The target was the reverse transcriptase zinc-binding domain-containing protein from Panicum.

Target sequence: MHLFSECRFTRRIWADISTWLTKLSLQPTNWKQTASVHEWWSALAKTQGVPRKGLKSLVILVRWEVWLEHNARIFNRTEAPSFVVITKIRDEVSLWTMAGAMHLARLIGRV

Starting binder sequence: MSKKERKLRRIDEAFPKAFLRIERIRRKYLRKYNRSSSRSEKIRILRKMIEEIEDEVDKFFDEEVEAPLAQ

The two are predicted to dock like this:
């Protein structure tokens, strides 16, 4: 089972991010039941009006924080609630956009 | 295991390697940022950091995620 495609936590994180950004195309209910990274990205990349470079950055940040949480659950037997993970993602997004990640800023809805 | 399944597993396994490369860039520049004494230098450091990070993100997606399956 792959980390991204089988994790209910990952789907919960993306649902919360979709709500935060008011971007319905990111809601898990629009995903196929198969959830490999390649299939997911291919479907999402067909969505017009979504900045691809910004989306690449967002995908990296989300998968990174989910990967850290998944490892913590497996190896350290700790479990953070989804709002903690979302806060970490939002903080890193803020850092990258402040540093000049303009494509990510456009995705987030900052002009 | 099918060829498609092996490719998808390889893509999933490549993500942590990308995380580690980006974290190395982030750590390098944030150390420089913390040692900097001027606001203009801090701004320059952060801009260099994000340039390198975005380059790594683009390369990772081009090479590992969007590249066609090997012939």
């Amino acid at each position: 089972m792959h980390l991204f495609s089988e994790c209910r936590f990952t789907r919960r994180i993306w649902a919360d991010i979709s709500t935060w950004l008011t971007k319905l195309s990111l809601q898990p209910t629009n995903w196929k039941q198969t959830a490999s990274v390649h299939e997911w990205w291919s479907a999402l990349a067909k969505t017009q009006g979504v900045p691809r470079k910004g989306l690449k950055s967002l995908v990296i940040l989300v998968r990174w924080e989910v990967w850290l949480e998944h490892n913590a659950r497996i190896f350290n037997r700790t479990e953070a609630p989804s709002f903690v993970v979302i806060t970490k993602i939002r903080d890193e997004v803020s850092l990258w956009t402040m540093a000049g990640a303009m494509h990510l800023a456009r995705l987030i809805g900052r002009v | 295991m099918s060829k498609k399944e092996r490719k998808l597993r390889r893509i999933d396994e490549a993500f942590p390697k990308a995380f580690l490369r980006i974290e190395r860039i982030r750590r390098k520049y944030l150390r420089k940022y913390n040692r900097s004494s001027s606001r203009s230098e801090k701004i320059r450091i952060l801009r260099k950091m994000i340039e390198e990070i975005e380059d790594e993100v683009d390369k990772f997606f081009d090479e590992e995620v969007e590249a066609p399956l090997a012939q």

All structures and binding effects described here were predicted by computation, and none was measured in a laboratory.

The first design swapped I to F at position 50, in the binder's second helix, and predicted affinity decreased. I50 had nestled against target W96, A99, G100 and A101. The phenylalanine kept all of these except G100, while binder D58 lost its salt bridge to target K56. A rigid ring probably fitted this patch less well than a branched chain. The starting binder remained the current lead.

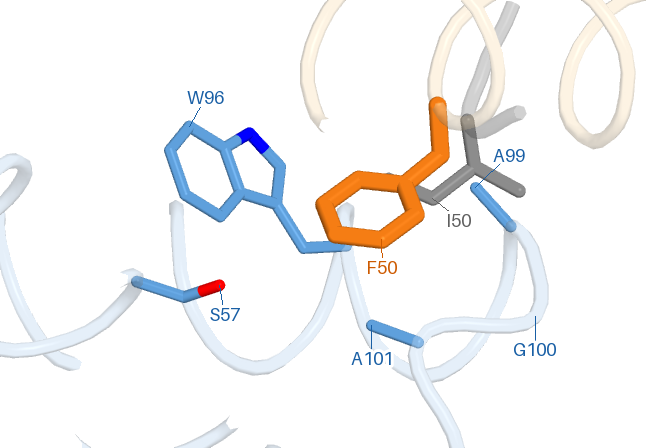
I to F at position 50, with the old side chain in gray, the new one in orange, and target S57, W96, A99, G100 and A101 in blue. In every panel, a dashed line is a polar contact in that particular model; a bond that most other predictions lack is treated as absent in the text.

The second design combined K to R at position 4, R to I at position 26 and I to L at position 53, and was predicted to weaken binding greatly. In the first helix, binder K4 and R26 had formed salt bridges with target E39 and E92, respectively, and neither replacement made a lasting contact. L53 still lay against target W96. The lost charge pairs were a plausible cause, though no swap was tested separately.

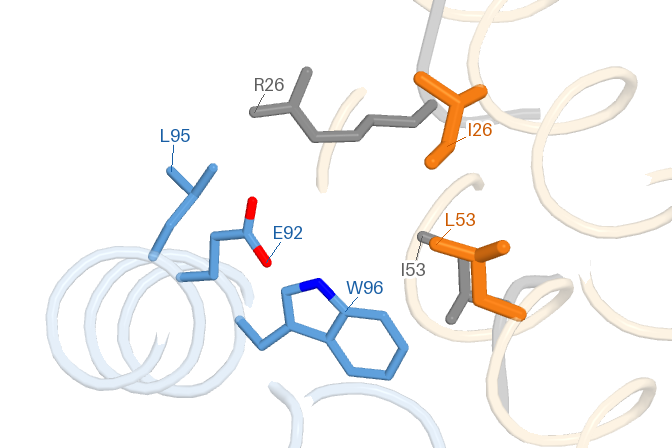
R to I at position 26 and I to L at position 53, with target E92, L95 and W96.

With F to V at position 19, in the first helix, predicted affinity was lower. The phenylalanine had spanned target I60, R63, W64 and W67, whereas valine reached only the tryptophans. Binder F15 picked up a contact with target W67, but this apparently did not compensate for the missing ring.

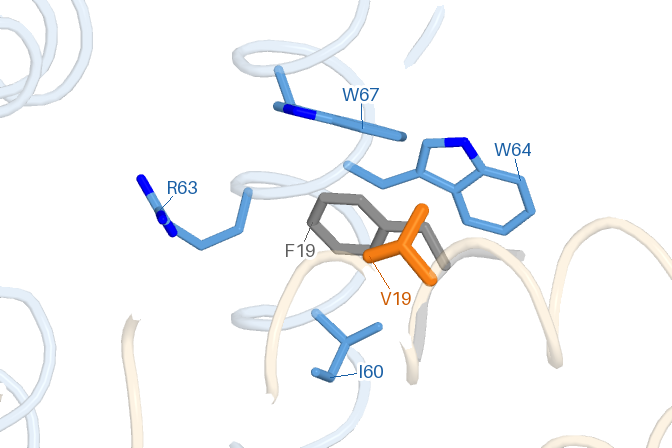
F to V at position 19, with target I60, R63, W64 and W67.

The next design made three swaps: F to M at position 19, I to M at position 50 and E to D at position 66. The modelled interface deteriorated sharply. M19 lost target R63 and W67, and M50 lost target G100. In the third helix, E66 had only grazed target W41 and K56, while D66 formed a hydrogen bond to W41 and salt bridges to target R52 and K56. These polar gains seemed too small to offset poorer packing elsewhere.

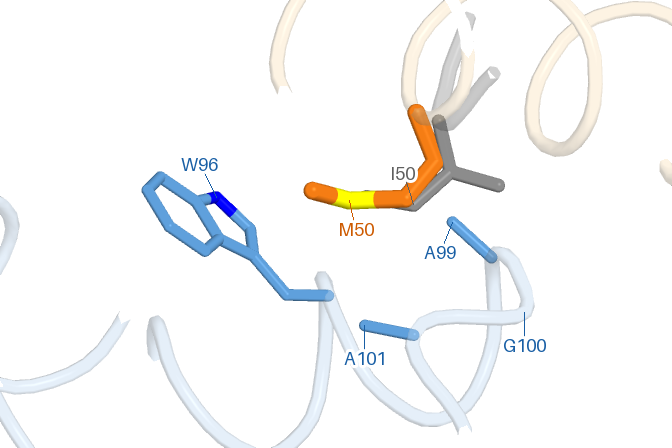
I to M at position 50, beside target W96, A99, G100 and A101.

Swapping I to M at position 11, D to N at position 12 and L to F at position 46 was predicted to impair binding severely. In the current lead, I11 touched target H38, D12 paired with target R63, and L46 rested on target A99. The variant could not be placed reliably, so its contacts were unknown. Removing the charge at 12 or adding bulk at 46 might have contributed.

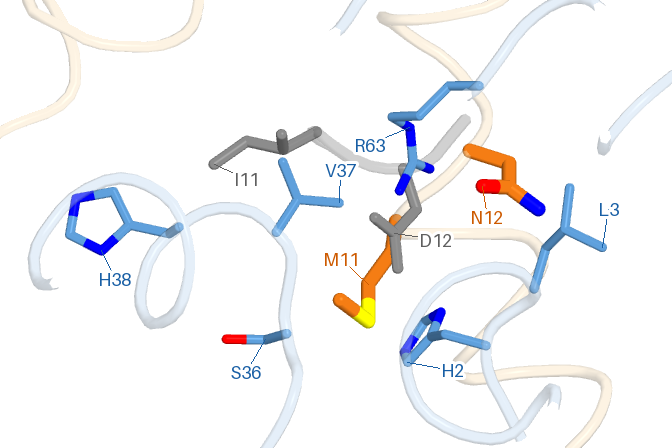
D to N at position 12 and I to M at position 11, with the variant laid onto the earlier design's pose near target V37, H38 and R63.

When I to R at position 50 was tried alone, predicted affinity decreased steeply. No dependable binding arrangement emerged. The isoleucine had occupied a largely nonpolar patch around target W96 and A99, where a long, charged side chain would probably be costly to bury.

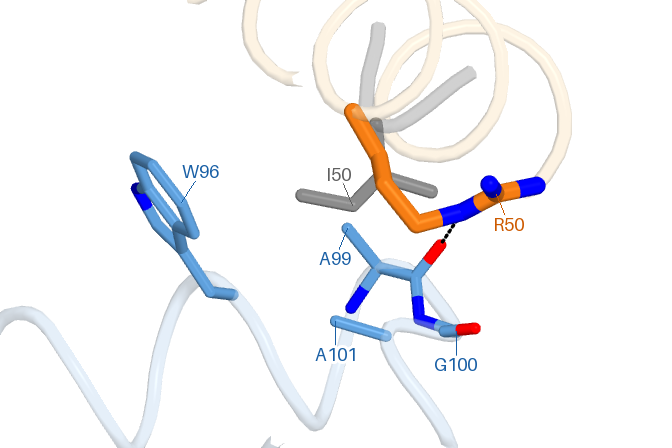
I to R at position 50, with target W96, A99, G100 and A101.

A design with L to V at position 46, in the second helix, had much lower predicted affinity. L46 had contacted target A99, but the variant's placement was too uncertain to read new contacts. Valine is shorter than leucine and less favorable in a helix, and either property could have mattered.

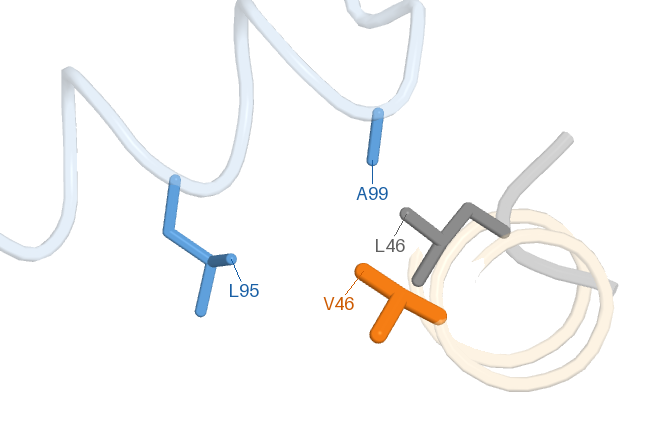
L to V at position 46, near target L95 and A99.

At the same site, L to M at position 46 was predicted to weaken binding markedly. Methionine kept the contact with target A99 and added target L95. Elsewhere, binder R26 gained target W64, but F19, I22 and I50 lost target R63, W64 and G100, respectively. The local contacts did not explain the drop. Taken with the valine result, it suggested that leucine's particular shape helped seat the binder.

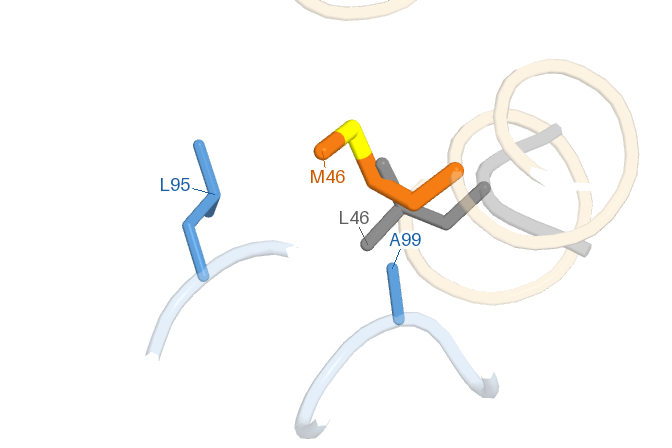
L to M at position 46, near target L95 and A99.

The ninth design carried F to A at position 15, P to I at position 16 and E to D at position 66, and the modelled interface deteriorated greatly. F15, in the first helix, had covered target I60 and R63, whereas alanine touched target W41 instead. I16 kept proline's contact with target W67, and D66 paired with target K56, which lost its bridge to binder D58. Removing the ring was a likely cost, but its effect was not isolated.

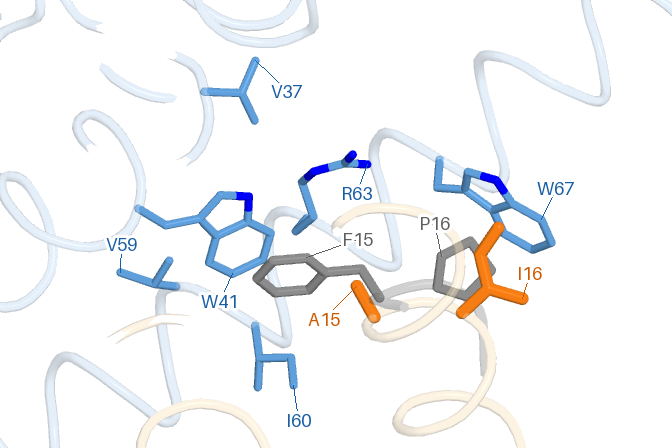
F to A at position 15 and P to I at position 16, with target W41, I60, R63 and W67.

Swapping R to Y at position 26 lowered predicted affinity substantially. Arginine had lain against target E92 and formed a salt bridge with it, while tyrosine only brushed target E92 and W96. The bridge between binder D12 and target R63 also disappeared. As with the earlier isoleucine, a neutral residue could not pair with E92, which suggested that positive charge mattered here.

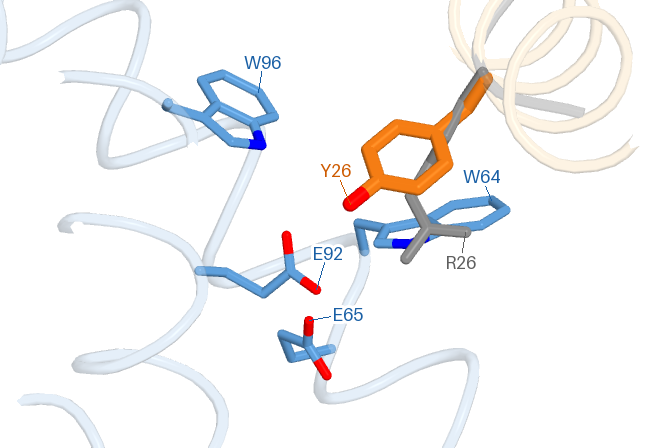
R to Y at position 26, with the old binder laid onto the new pose near target W64, E92 and W96.

With F to R at position 61, in the loop after the second helix, predicted affinity increased. F61 had sat among target W41, K56, V59 and I60, yet arginine merely skimmed K56. The binder shifted: L20 met target W67, R26 met target W64, and F60 gained a backbone hydrogen bond to target K56. Meanwhile, binder L8, F15 and E23 lost target H38, I60 and W64, respectively. The benefit probably came from this repositioning, since arginine itself contributed little contact. This design became the current lead.

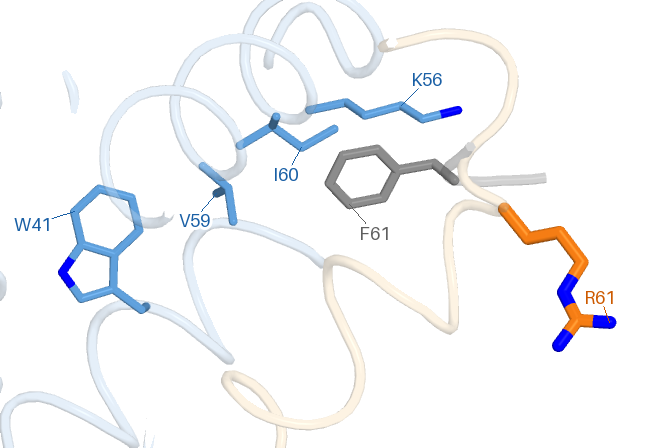
F to R at position 61, with target W41, K56, V59 and I60.

On that background, F to A at position 15, P to I at position 16 and F to M at position 19 were together predicted to impair binding heavily. A15 scarcely reached target R63, on which F15 had rested, and I16 did not keep proline's hold on target W67. M19 retained target R63, W64 and W67 but lost target F4, a partner of F19 in the shifted pose. Removing both rings probably left this face of the helix underfilled.

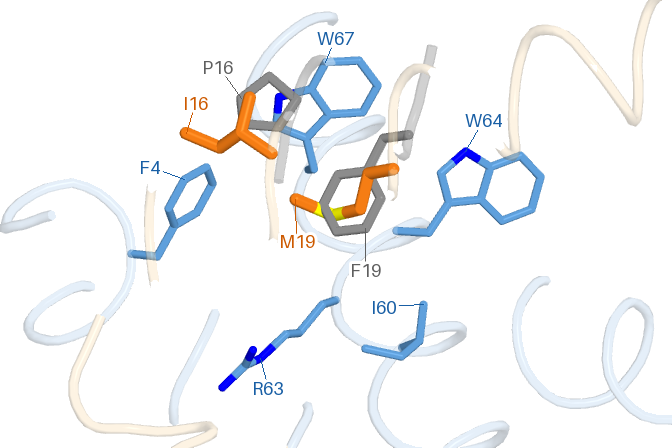
F to M at position 19 and P to I at position 16, with target F4, R63, W64 and W67.

Another design combined L to Q at position 8, P to I at position 16 and E to Q at position 23, all in the first helix, and the modelled interface improved. Position 8 made no lasting contact before or after, and position 23 stayed at the fringe of target W64, W67 and L68. I16 kept target W67 and added target L3, while binder F15 regained target I60.

Isoleucine offers a larger nonpolar side chain and a backbone hydrogen bond donor that proline lacks, so it may have helped. It was never tested alone, however, and both earlier designs containing it, which also lacked F15, had fared poorly. All three swaps joined R61 in the current lead.

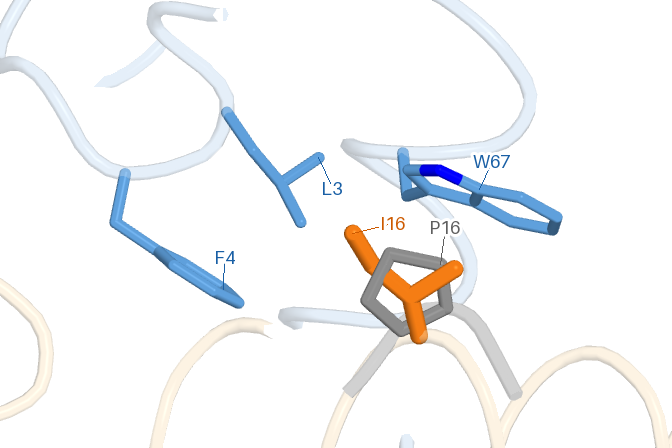
P to I at position 16, with target L3, F4 and W67.

Tried alone, E to D at position 66 left predicted affinity essentially unchanged. The glutamate had leaned on target A45, and the shorter aspartate formed a salt bridge with target R52 instead. The exchange appeared roughly even, perhaps because water competes for exposed charges. The current lead kept E66.

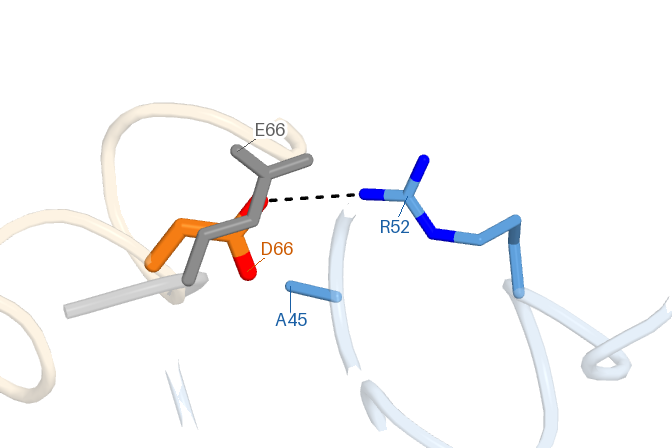
E to D at position 66, with target A45 and R52.

Swapping R to W at position 61 was predicted to weaken binding. Arginine had made no stable contact, whereas tryptophan settled against target W41, A45, K56 and V59 and formed a hydrogen bond to the K56 backbone. The binder shifted again, and despite some gains elsewhere, F15 and F19 lost target F4, and F19 also lost target R63. Like the original phenylalanine, a ring here seemed to gain local packing at the expense of the overall fit. R61 was retained.

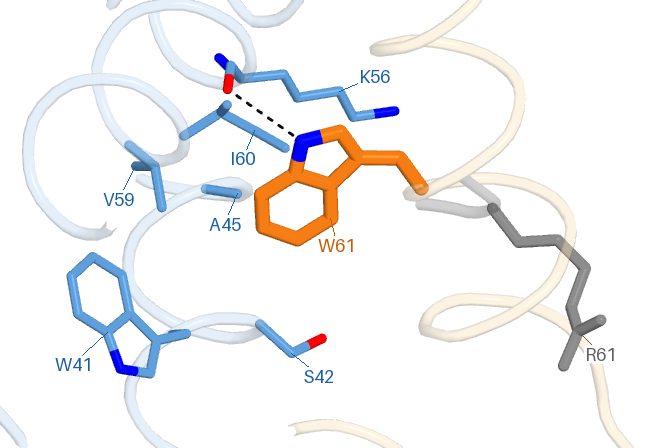
R to W at position 61, with target W41, A45, K56 and V59.

With M to K at position 49, in the second helix, predicted affinity was far lower. Methionine had rested against target L95, and the lysine variant could not be positioned with confidence. Both side chains are long and flexible, so placing a charge at a nonpolar contact was the likely problem.

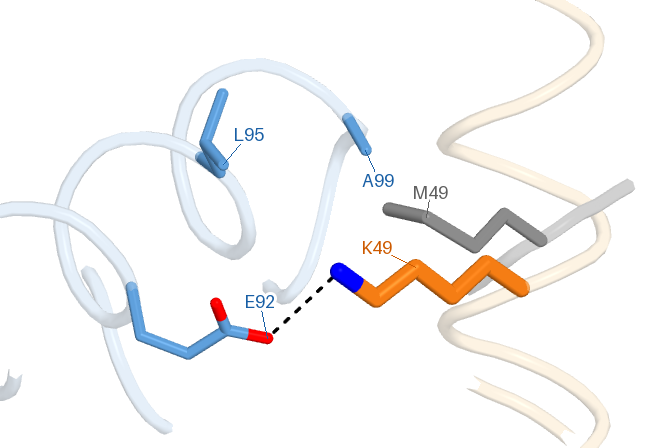
M to K at position 49, near target E92, L95 and A99.

The best design overall was the thirteenth, with a confidently modelled interface and much higher predicted affinity than the starting binder. It carried L to Q at position 8, P to I at position 16, E to Q at position 23 and F to R at position 61.

Final binder sequence: MSKKERKQRRIDEAFIKAFLRIQRIRRKYLRKYNRSSSRSEKIRILRKMIEEIEDEVDKFRDEEVEAPLAQ

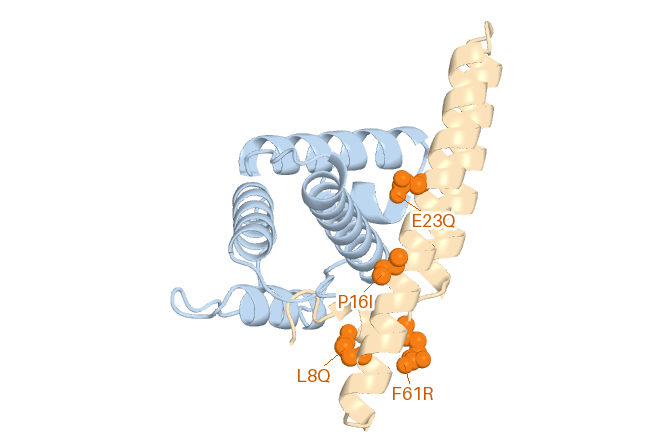
The whole final complex, with the target in pale blue, the binder in pale orange, and side chains that differ from the start as orange spheres.

The predictions favored a binder with a broad nonpolar face on its first helix: aromatic F15 and F19, supported by I16, L20 and I22, covering target L3, F4, I60, R63, W64 and W67. They also favored a positive R26 opposite target E92. On the second helix, nonpolar L46, M49, I50 and I53 met the target patch from L95 to A101, with leucine at 46 and isoleucine at 50 preferred over every alternative tried. Binder V57, F60 and V65 gathered around target I60, D62 paired with target K56, and P68 and L69 reached target W14, although these positions were never varied.

At position 61, the predictions preferred an arginine making little contact over closely packed aromatic rings. They disfavored shrinking the rings at 15 and 19, neutralizing 26, reshaping 46 or 50, and placing positive charge at 49 or 50. Added contacts at one residue did not reliably raise predicted affinity, which appeared to depend more on how the whole binder sat against the target.